# Nanobody edits against a helical surface of a PCI domain-containing protein

The surface covered by the binder was a largely helical patch on a PCI domain-containing protein from Trebouxiophyceae, a class of green algae. It ran from a stretch rich in alanine and glycine, along a helix bearing glutamine and glutamate side chains, to a neighbouring loop and helix.

Target sequence: MADLGPATAGFAQLQAAFSKGDLAACKQLLSRLKLELTKLPALPPVYEPSPNAQQQLTLARQVLELAVFLSIKQGDEVAFERNFAQLRVYYGDARPLLPPSDQEATLTALNLLRLLVQNRIAEFHTELEVVPPAVQAAGEVAQVVELEQWLMEGAYNKVLDARARAASDYYKHFLDQLSSTVREEVASCSERAYNSLSVADAAAMMMLGSEAEVVEFAAEHGWEVSNGRITFKPAADKDAAAAAAALPSLDIINHCLNYAREVERIV

The binder was a nanobody (VHH) of 113 residues, with this starting sequence: QVQLVESGGGLVQPGRSLRLSCAASGYTVSSSVMAWYRQAPGKQRELVASINSGGSTYYADSVKGRFTISRDNGKNTVYLQMNSLKPEDTAVYYCNVGFLGYWGQGTQVTVSS

The predicted pose of the binder on its target:
Amino acid sequence: MADLGPATAGFAQLQAAFSKGDLAACKQLLSRLKLELTKLPALPPVYEPSPNAQQQLTLARQVLELAVFLSIKQGDEVAFERNFAQLRVYYGDARPLLPPSDQEATLTALNLLRLLVQNRIAEFHTELEVVPPAVQAAGEVAQVVELEQWLMEGAYNKVLDARARAASDYYKHFLDQLSSTVREEVASCSERAYNSLSVADAAAMMMLGSEAEVVEFAAEHGWEVSNGRITFKPAADKDAAAAAAALPSLDIINHCLNYAREVERIV
Amino acid sequence: QVQLVESGGGLVQPGRSLRLSCAASGYTVSSSVMAWYRQAPGKQRELVASINSGGSTYYADSVKGRFTISRDNGKNTVYLQMNSLKPEDTAVYYCNVGFLGYWGQGTQVTVSS
Repeated sequence: MADLGPATAGFAQLQAAFSKGDLAACKQLLSRLKLELTKLPALPPVYEPSPNAQQQLTLARQVLELAVFLSIKQGDEVAFERNFAQLRVYYGDARPLLPPSDQEATLTALNLLRLLVQNRIAEFHTELEVVPPAVQAAGEVAQVVELEQWLMEGAYNKVLDARARAASDYYKHFLDQLSSTVREEVASCSERAYNSLSVADAAAMMMLGSEAEVVEFAAEHGWEVSNGRITFKPAADKDAAAAAAALPSLDIINHCLNYAREVERIV
Repeated sequence: QVQLVESGGGLVQPGRSLRLSCAASGYTVSSSVMAWYRQAPGKQRELVASINSGGSTYYADSVKGRFTISRDNGKNTVYLQMNSLKPEDTAVYYCNVGFLGYWGQGTQVTVSS
């Protein structure tokens, strides 16, 4: 029977620092707490039986869940991937040994959303395939799946609208990055499809809330704004861009190549 | 500003039916995944049913065939029709909206003879 006292106390300290937003303290406390966890013999891959094995596994899962949330607050992608990889064992192989987690649906949704933001679509589907049906059906995970479908369909207005409705800072973190990517794609499509748009139409299409935002966005893209209209790239540049875009399968070719590379990495 | 109000709970005998409603204000139910959860005393909250914006539904194994989730966009309301109720269905039922993180206050359902 392992002594959980030090690890339990460490987790309580970490939770308190996390609630206060003291990220430097969280980083130090997490490092020490992970060392305390190495003393617990019931954890993967050892799984040593004992009267308190379930409590050891539950505590370790709780620590890893908080570590993933902390990684988001820190903006630390390497830490996110590392901590979620460890946490995945507790949602998979170790699942029969544990009670259900209140955080599993949220963290699964955040990981899937992260993969969308990084344009790792093959991994998105691979990860989704191993998620239990009950977790897939949870509102948060199901919403991320709908988001992916909208991206693949080109329904960008729905994707941008989802960001506006998010309440959680964790989802806002990733949805802001995704919205920026989607807005750039809408901008690229607009350059190819139009010579000009009214400022109002451009604001609606790119879901920008003010004239100042539209002017700033236009300046970033080299577009001219005059007489309440945005004029896209000069005609010669547009003709060259249209010809390049008319090469009709570049995005499809890139998607196919990315998929093939992901399959080879698995093998 | 966004508010979810559950109603329709009560005390019923086993084998009877109830219909729960989740009325939304400040939010359009057709644009998100809507879900019903339940929490029995001393237990964790569990997913009961969900419906996505396209109308596809999911049911927990314990309620499949007995419960039906539906949406009325005109009334901005999501329903849970609960048939053939069992004592094991006794819980507080909560409505939830996808990314928004909003939960209703819950409605008590008690199934006992």

Numbering is sequential along each chain and follows no antibody scheme. All structures and effects on binding were computed, not measured in experiments.

In the starting model, the nanobody used its framework as well as its three binding loops, CDR1, CDR2 and CDR3. CDR1 touched target Gln143 and Arg165, CDR2 met target Ala137 and Glu146, and CDR3 reached target Tyr171 and Leu175. A script chose the edits. Each candidate was made from, and compared with, the best design so far, called the incumbent.

## CDR1 and CDR2 along the target helices

The Y27P candidate ranked far better than the starting design and became the incumbent. Binder Tyr27, in CDR1, had rested against target Arg165, whereas proline made no lasting contact with the target. Further along the loop, binder Ser31 gained a backbone hydrogen bond to target Gln143 and a contact with target Trp150. Proline restricts the backbone, so the benefit may have come from a loop shape that presented Ser31 more favorably.

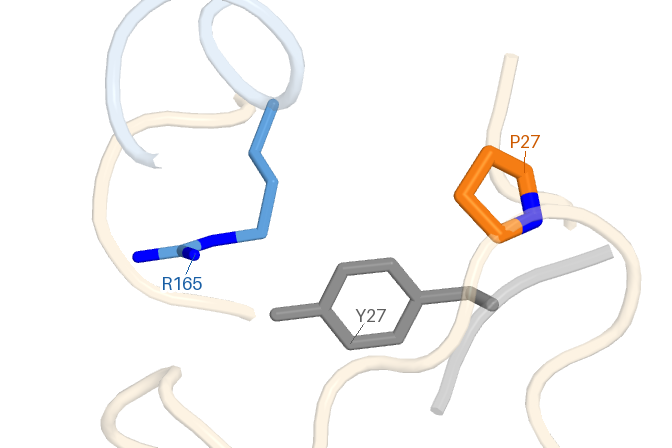
Y27P is shown with target Arg165, with the old side chain in gray, the new one in orange and the target residue in blue. Only one of the repeated predictions is pictured each time, with dashes for its possible hydrogen bonds; the text goes by what most predictions agree on, which may be fewer bonds.

G54R, in CDR2, ranked better and was carried forward with Y27P. Binder Gly54 had only grazed target Glu146, while the arginine formed a salt bridge with target Glu153. A long, positively charged side chain appeared to suit this acidic stretch of helix, reaching a partner that glycine could not.

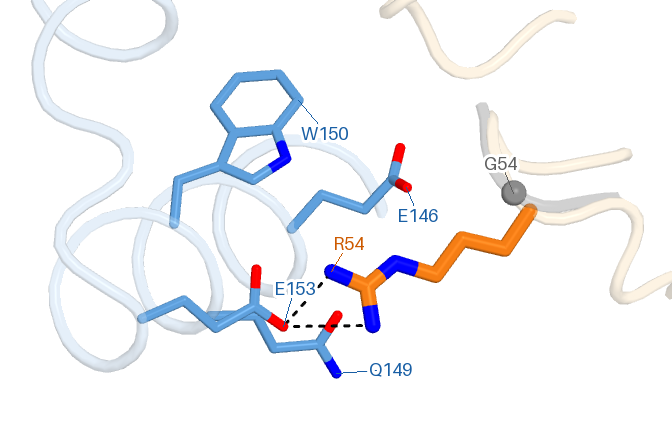
G54R is shown with target Glu146, Gln149, Trp150 and Glu153.

With S50M, also in CDR2, the candidate ranked far worse and was discarded. Binder Ser50 had formed a hydrogen bond to the backbone of target Ala137, and the methionine variant could not be placed reliably on the target. Methionine lacks the hydroxyl and needs more room, either of which could have mattered so close to the target backbone.

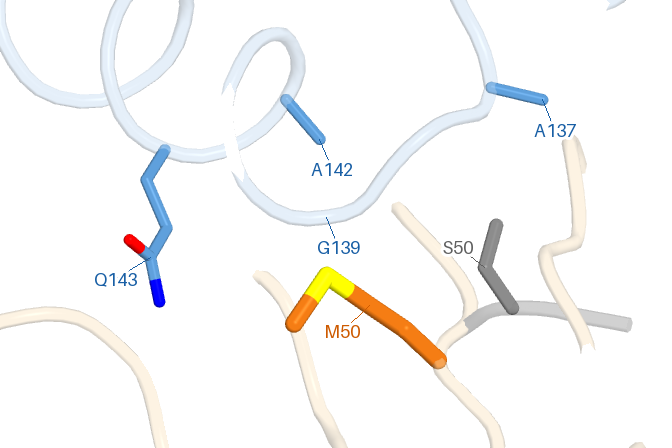
S50M is shown with target Ala137, Gly139, Ala142 and Gln143.

S50Q ranked far worse as well, so the incumbent kept its serine. This candidate also lacked a dependable binding geometry. Glutamine can form hydrogen bonds, so polarity alone was evidently not enough to replace the serine's bond to target Ala137. Together, the two edits suggested that the position had room only for a short side chain.

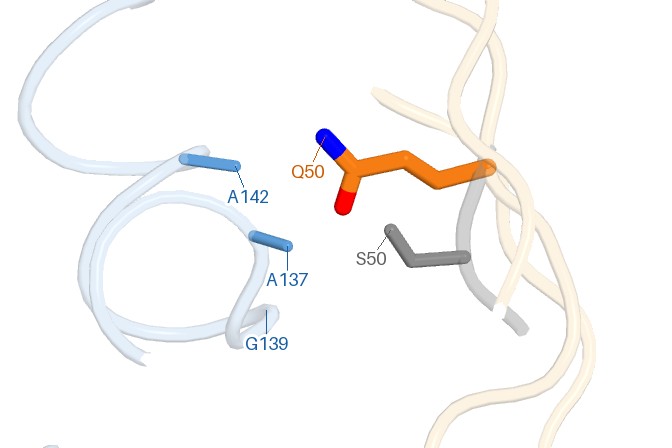
S50Q is shown with target Ala137, Gly139 and Ala142.

The CDR1 edit S32T ranked worse and was not kept. Serine and threonine both made only light contact with target Gln143, Glu146 and Arg165. The contacts therefore did not explain the cost of the added methyl group.

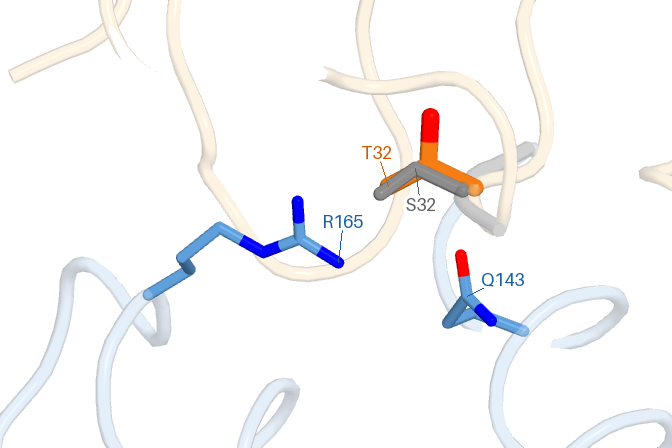
S32T is shown with target Gln143 and Arg165.

## CDR3 between target Gly139 and Leu175

G98H produced a candidate that ranked far worse than the incumbent. Binder Gly98 had lain just within reach of target Gly139, Glu140 and Gln143, and with histidine the model settled on no reliable complex. Glycine may have mattered for the space it left, allowing CDR3 to approach the helix more closely than a ring would permit.

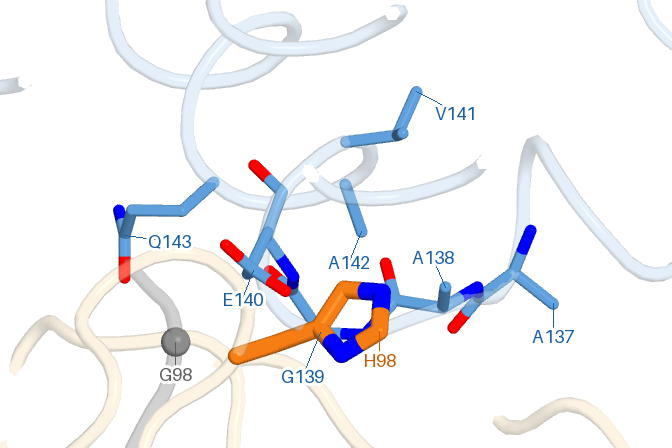
G98H is laid onto the earlier design's pose, beside target residues Ala137 through Gln143.

The F99A candidate ranked far worse, and phenylalanine stayed. The ring of binder Phe99 had lain against target Gln143, Tyr171 and Leu175. Alanine touched target Glu140 and Gln143 and formed a backbone-to-backbone hydrogen bond with target Gly139, but no longer reached Tyr171 or Leu175. The new contacts apparently could not make up for leaving that hydrophobic patch.

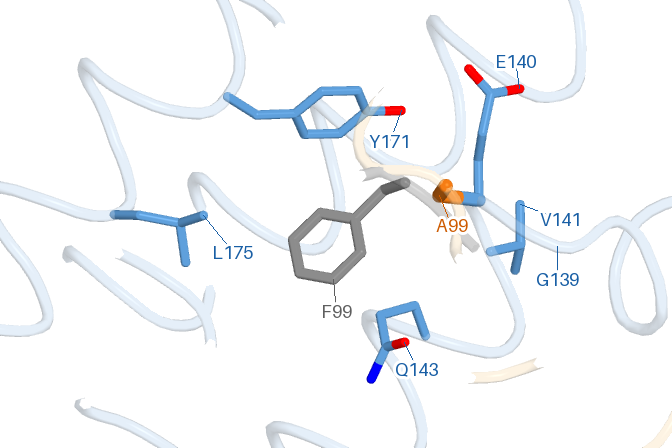
F99A is shown with target Gly139, Glu140, Gln143, Tyr171 and Leu175.

G101A ranked far worse and was dropped. Binder Gly101 had brushed target Ala167, whereas the alanine variant had no trustworthy placement. So large an effect from a methyl group suggested either very little space or a loop conformation that depended on backbone angles most accessible to glycine.

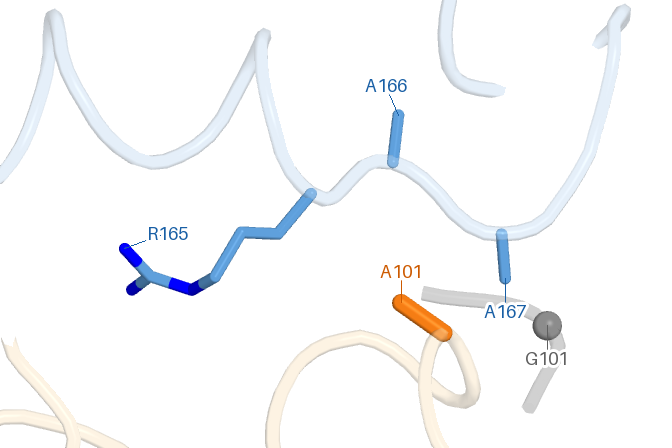
G101A is shown with target Arg165, Ala166 and Ala167.

With G98E, the design ranked far worse, leaving the incumbent unchanged. The glycine's light contacts with target Gly139, Glu140 and Gln143 again gave way to an uncertain complex. Repulsion from target Glu140 was possible, but histidine had also failed here, so added bulk or lost backbone freedom was the likelier common cause.

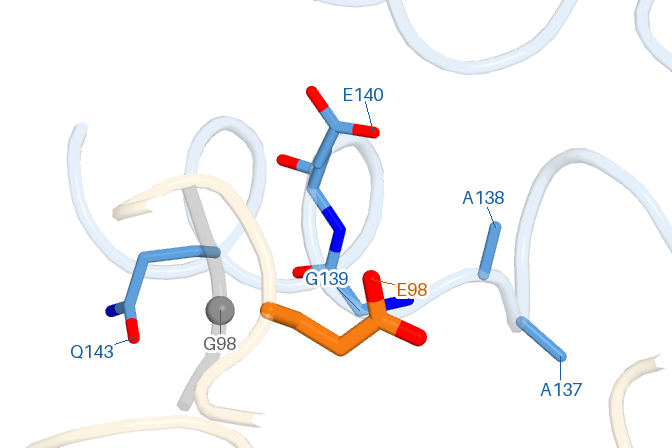
G98E is laid onto the earlier design's pose, beside target Gly139, Glu140 and Gln143.

F99M ranked about level with the incumbent and did not replace it. Methionine kept the contacts with target Gln143 and Tyr171 and exchanged target Leu175 for Val144. An aromatic ring thus seemed dispensable, provided that a long, adaptable hydrophobic side chain took its place.

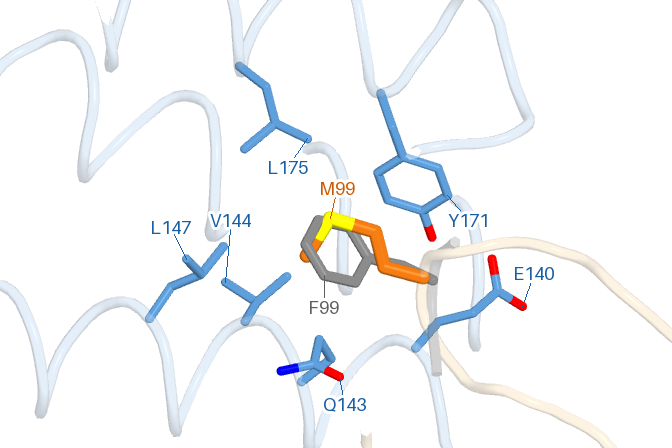
F99M is shown with target Gln143, Val144, Tyr171 and Leu175.

The F99I candidate ranked worse and was set aside. Isoleucine still met target Gln143 and Tyr171, but it lost Leu175 without picking up Val144 as methionine had. It is hydrophobic but shorter, and it branches near the backbone, so it probably covered the patch less fully.

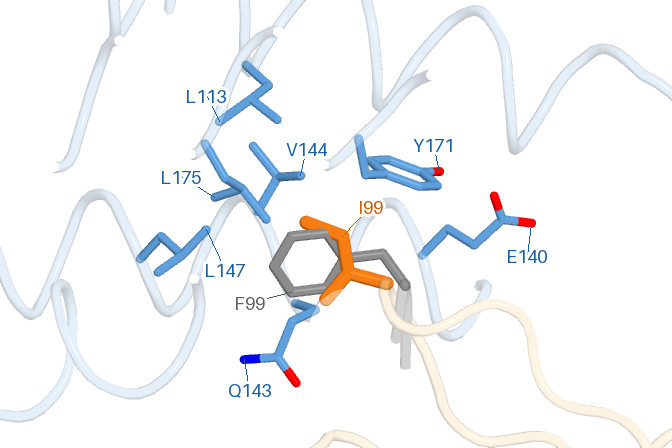
F99I is shown with target Gln143, Val144, Tyr171 and Leu175.

F99H ranked far worse, and Phe99 again remained. Where phenylalanine had engaged target Gln143, Tyr171 and Leu175, histidine gave no arrangement certain enough to interpret. Its ring is smaller and considerably more polar. Across the edits at this position, the results were consistent with a need for both reach and hydrophobic character.

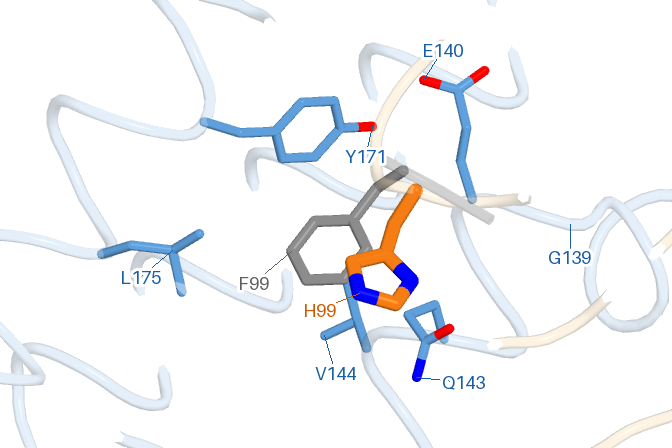
F99H is laid onto the earlier design's pose, beside target Gln143, Val144, Tyr171 and Leu175.

## The loops around target Arg165, Ala137, Glu146 and Ala167

V29Q, in CDR1, ranked better and joined Y27P and G54R in the incumbent. Binder Val29 had made no persistent contact with the target, and glutamine came into slight contact with target Arg165. A longer, neutral polar side chain may have suited the surroundings of that arginine, although so faint a contact explained the gain only in part.

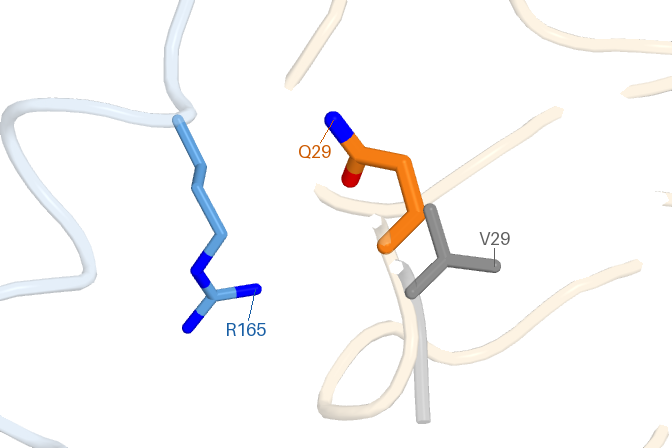
V29Q is shown with target Arg165.

The CDR2 edit Y58R ranked far worse and was rejected. Binder Tyr58 had lain against target Ala137, and the arginine variant could not be positioned with confidence. A broad ring can cover a small nonpolar side chain such as alanine, and a flexible, charged replacement was presumably a poor match for that surface.

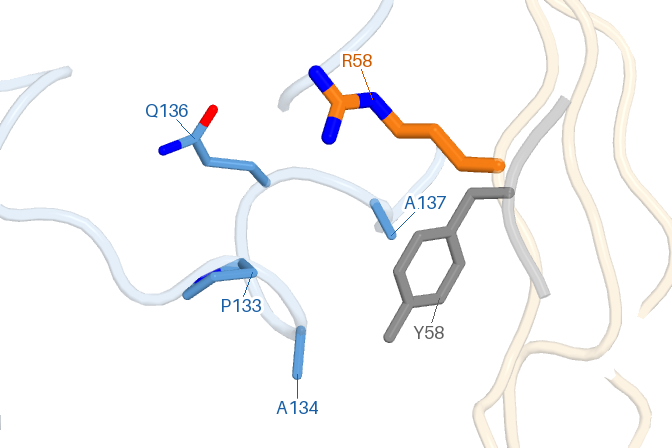
Y58R is shown with target Pro133, Ala134, Gln136 and Ala137.

With S53H, the candidate ranked far worse, so serine was retained. Binder Ser53 had hydrogen-bonded to target Glu146 through both its backbone and its hydroxyl, while histidine yielded no reliable model of the complex. Serine is short enough for both groups to meet the same carboxylate, an arrangement that a bulky ring probably disrupted.

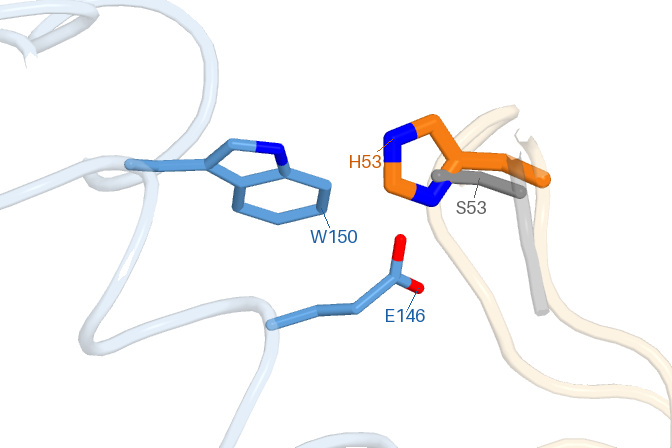
S53H is laid onto the earlier design's pose, beside target Glu146 and Trp150.

Q29D ranked worse than the incumbent, which kept its glutamine. Aspartate sat more firmly against target Arg165 than glutamine had, and binder Val33 gained a contact with target Glu146. However, the edit also placed a negative charge near target Asp161. Repulsion between the two acids may have outweighed the added contacts, which would fit the preference for neutral glutamine.

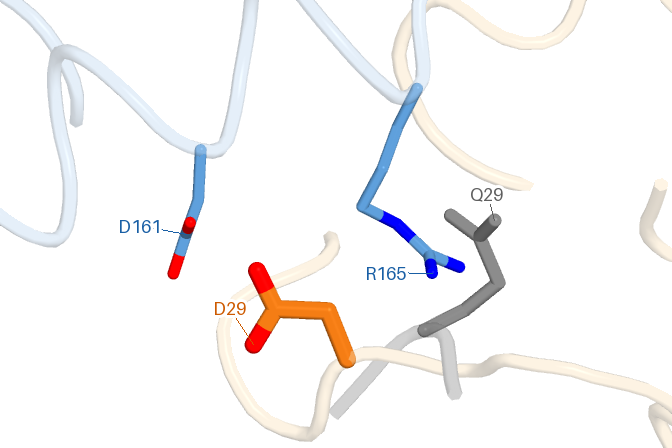
Q29D is shown with target Asp161 and Arg165.

The CDR3 edit Y102L left the ranking essentially unchanged and was not adopted. Binder Tyr102 had leaned on target Ala167, whereas leucine had no stable contact with the target. That interaction therefore appeared to contribute little.

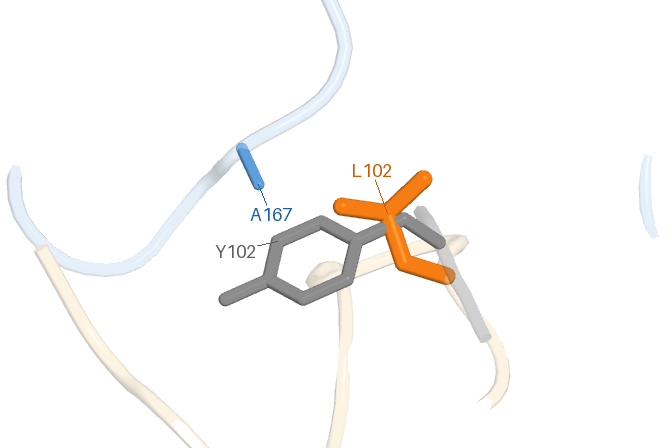
Y102L is shown with target Ala167.

## The interface as a whole

The best design carried Y27P, V29Q and G54R, and it ranked far better than the start.

Final sequence: QVQLVESGGGLVQPGRSLRLSCAASGPTQSSSVMAWYRQAPGKQRELVASINSRGSTYYADSVKGRFTISRDNGKNTVYLQMNSLKPEDTAVYYCNVGFLGYWGQGTQVTVSS

Its interface was predicted with confidence. In CDR1, binder Ser31 lay against target Trp150, and binder Ser32 hydrogen-bonded to target Arg165. In CDR2, binder Arg54 combined its salt bridge to target Glu153 with a hydrogen bond to target Gln149. In CDR3, binder Phe99 contacted target Gln143, Val144, Ala166, Tyr171 and Leu175, and the backbone of binder Phe99 and Leu100 paired with the target backbone along Ala167 and Ser168.

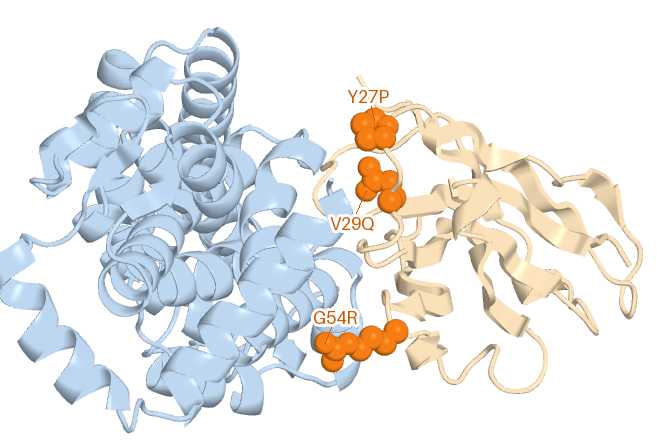
The whole final complex is shown with the target in pale blue, the binder in pale orange and the side chains changed by Y27P, V29Q and G54R as orange spheres.

## What the target surface favored

In CDR3, the predictions favored a large hydrophobic side chain at binder position 99, either phenylalanine or methionine, with glycine at positions 98 and 101. In CDR2, they favored serine at 50 and 53 for close hydrogen bonds, tyrosine at 58 over target Ala137, and arginine at 54 to reach target Glu153. In CDR1, they favored proline at 27, neutral glutamine at 29 and serine over threonine at 32. Binder Val33, Tyr37 and Leu47 contacted the target between Ala137 and Gln143 in both the starting and final models, but no alternatives were tried there.

The changes to avoid, for predicted binding, were larger side chains at binder positions 50, 53, 98 and 101, a shorter or polar residue at 99, arginine at 58, and a negative charge at 29 near target Asp161.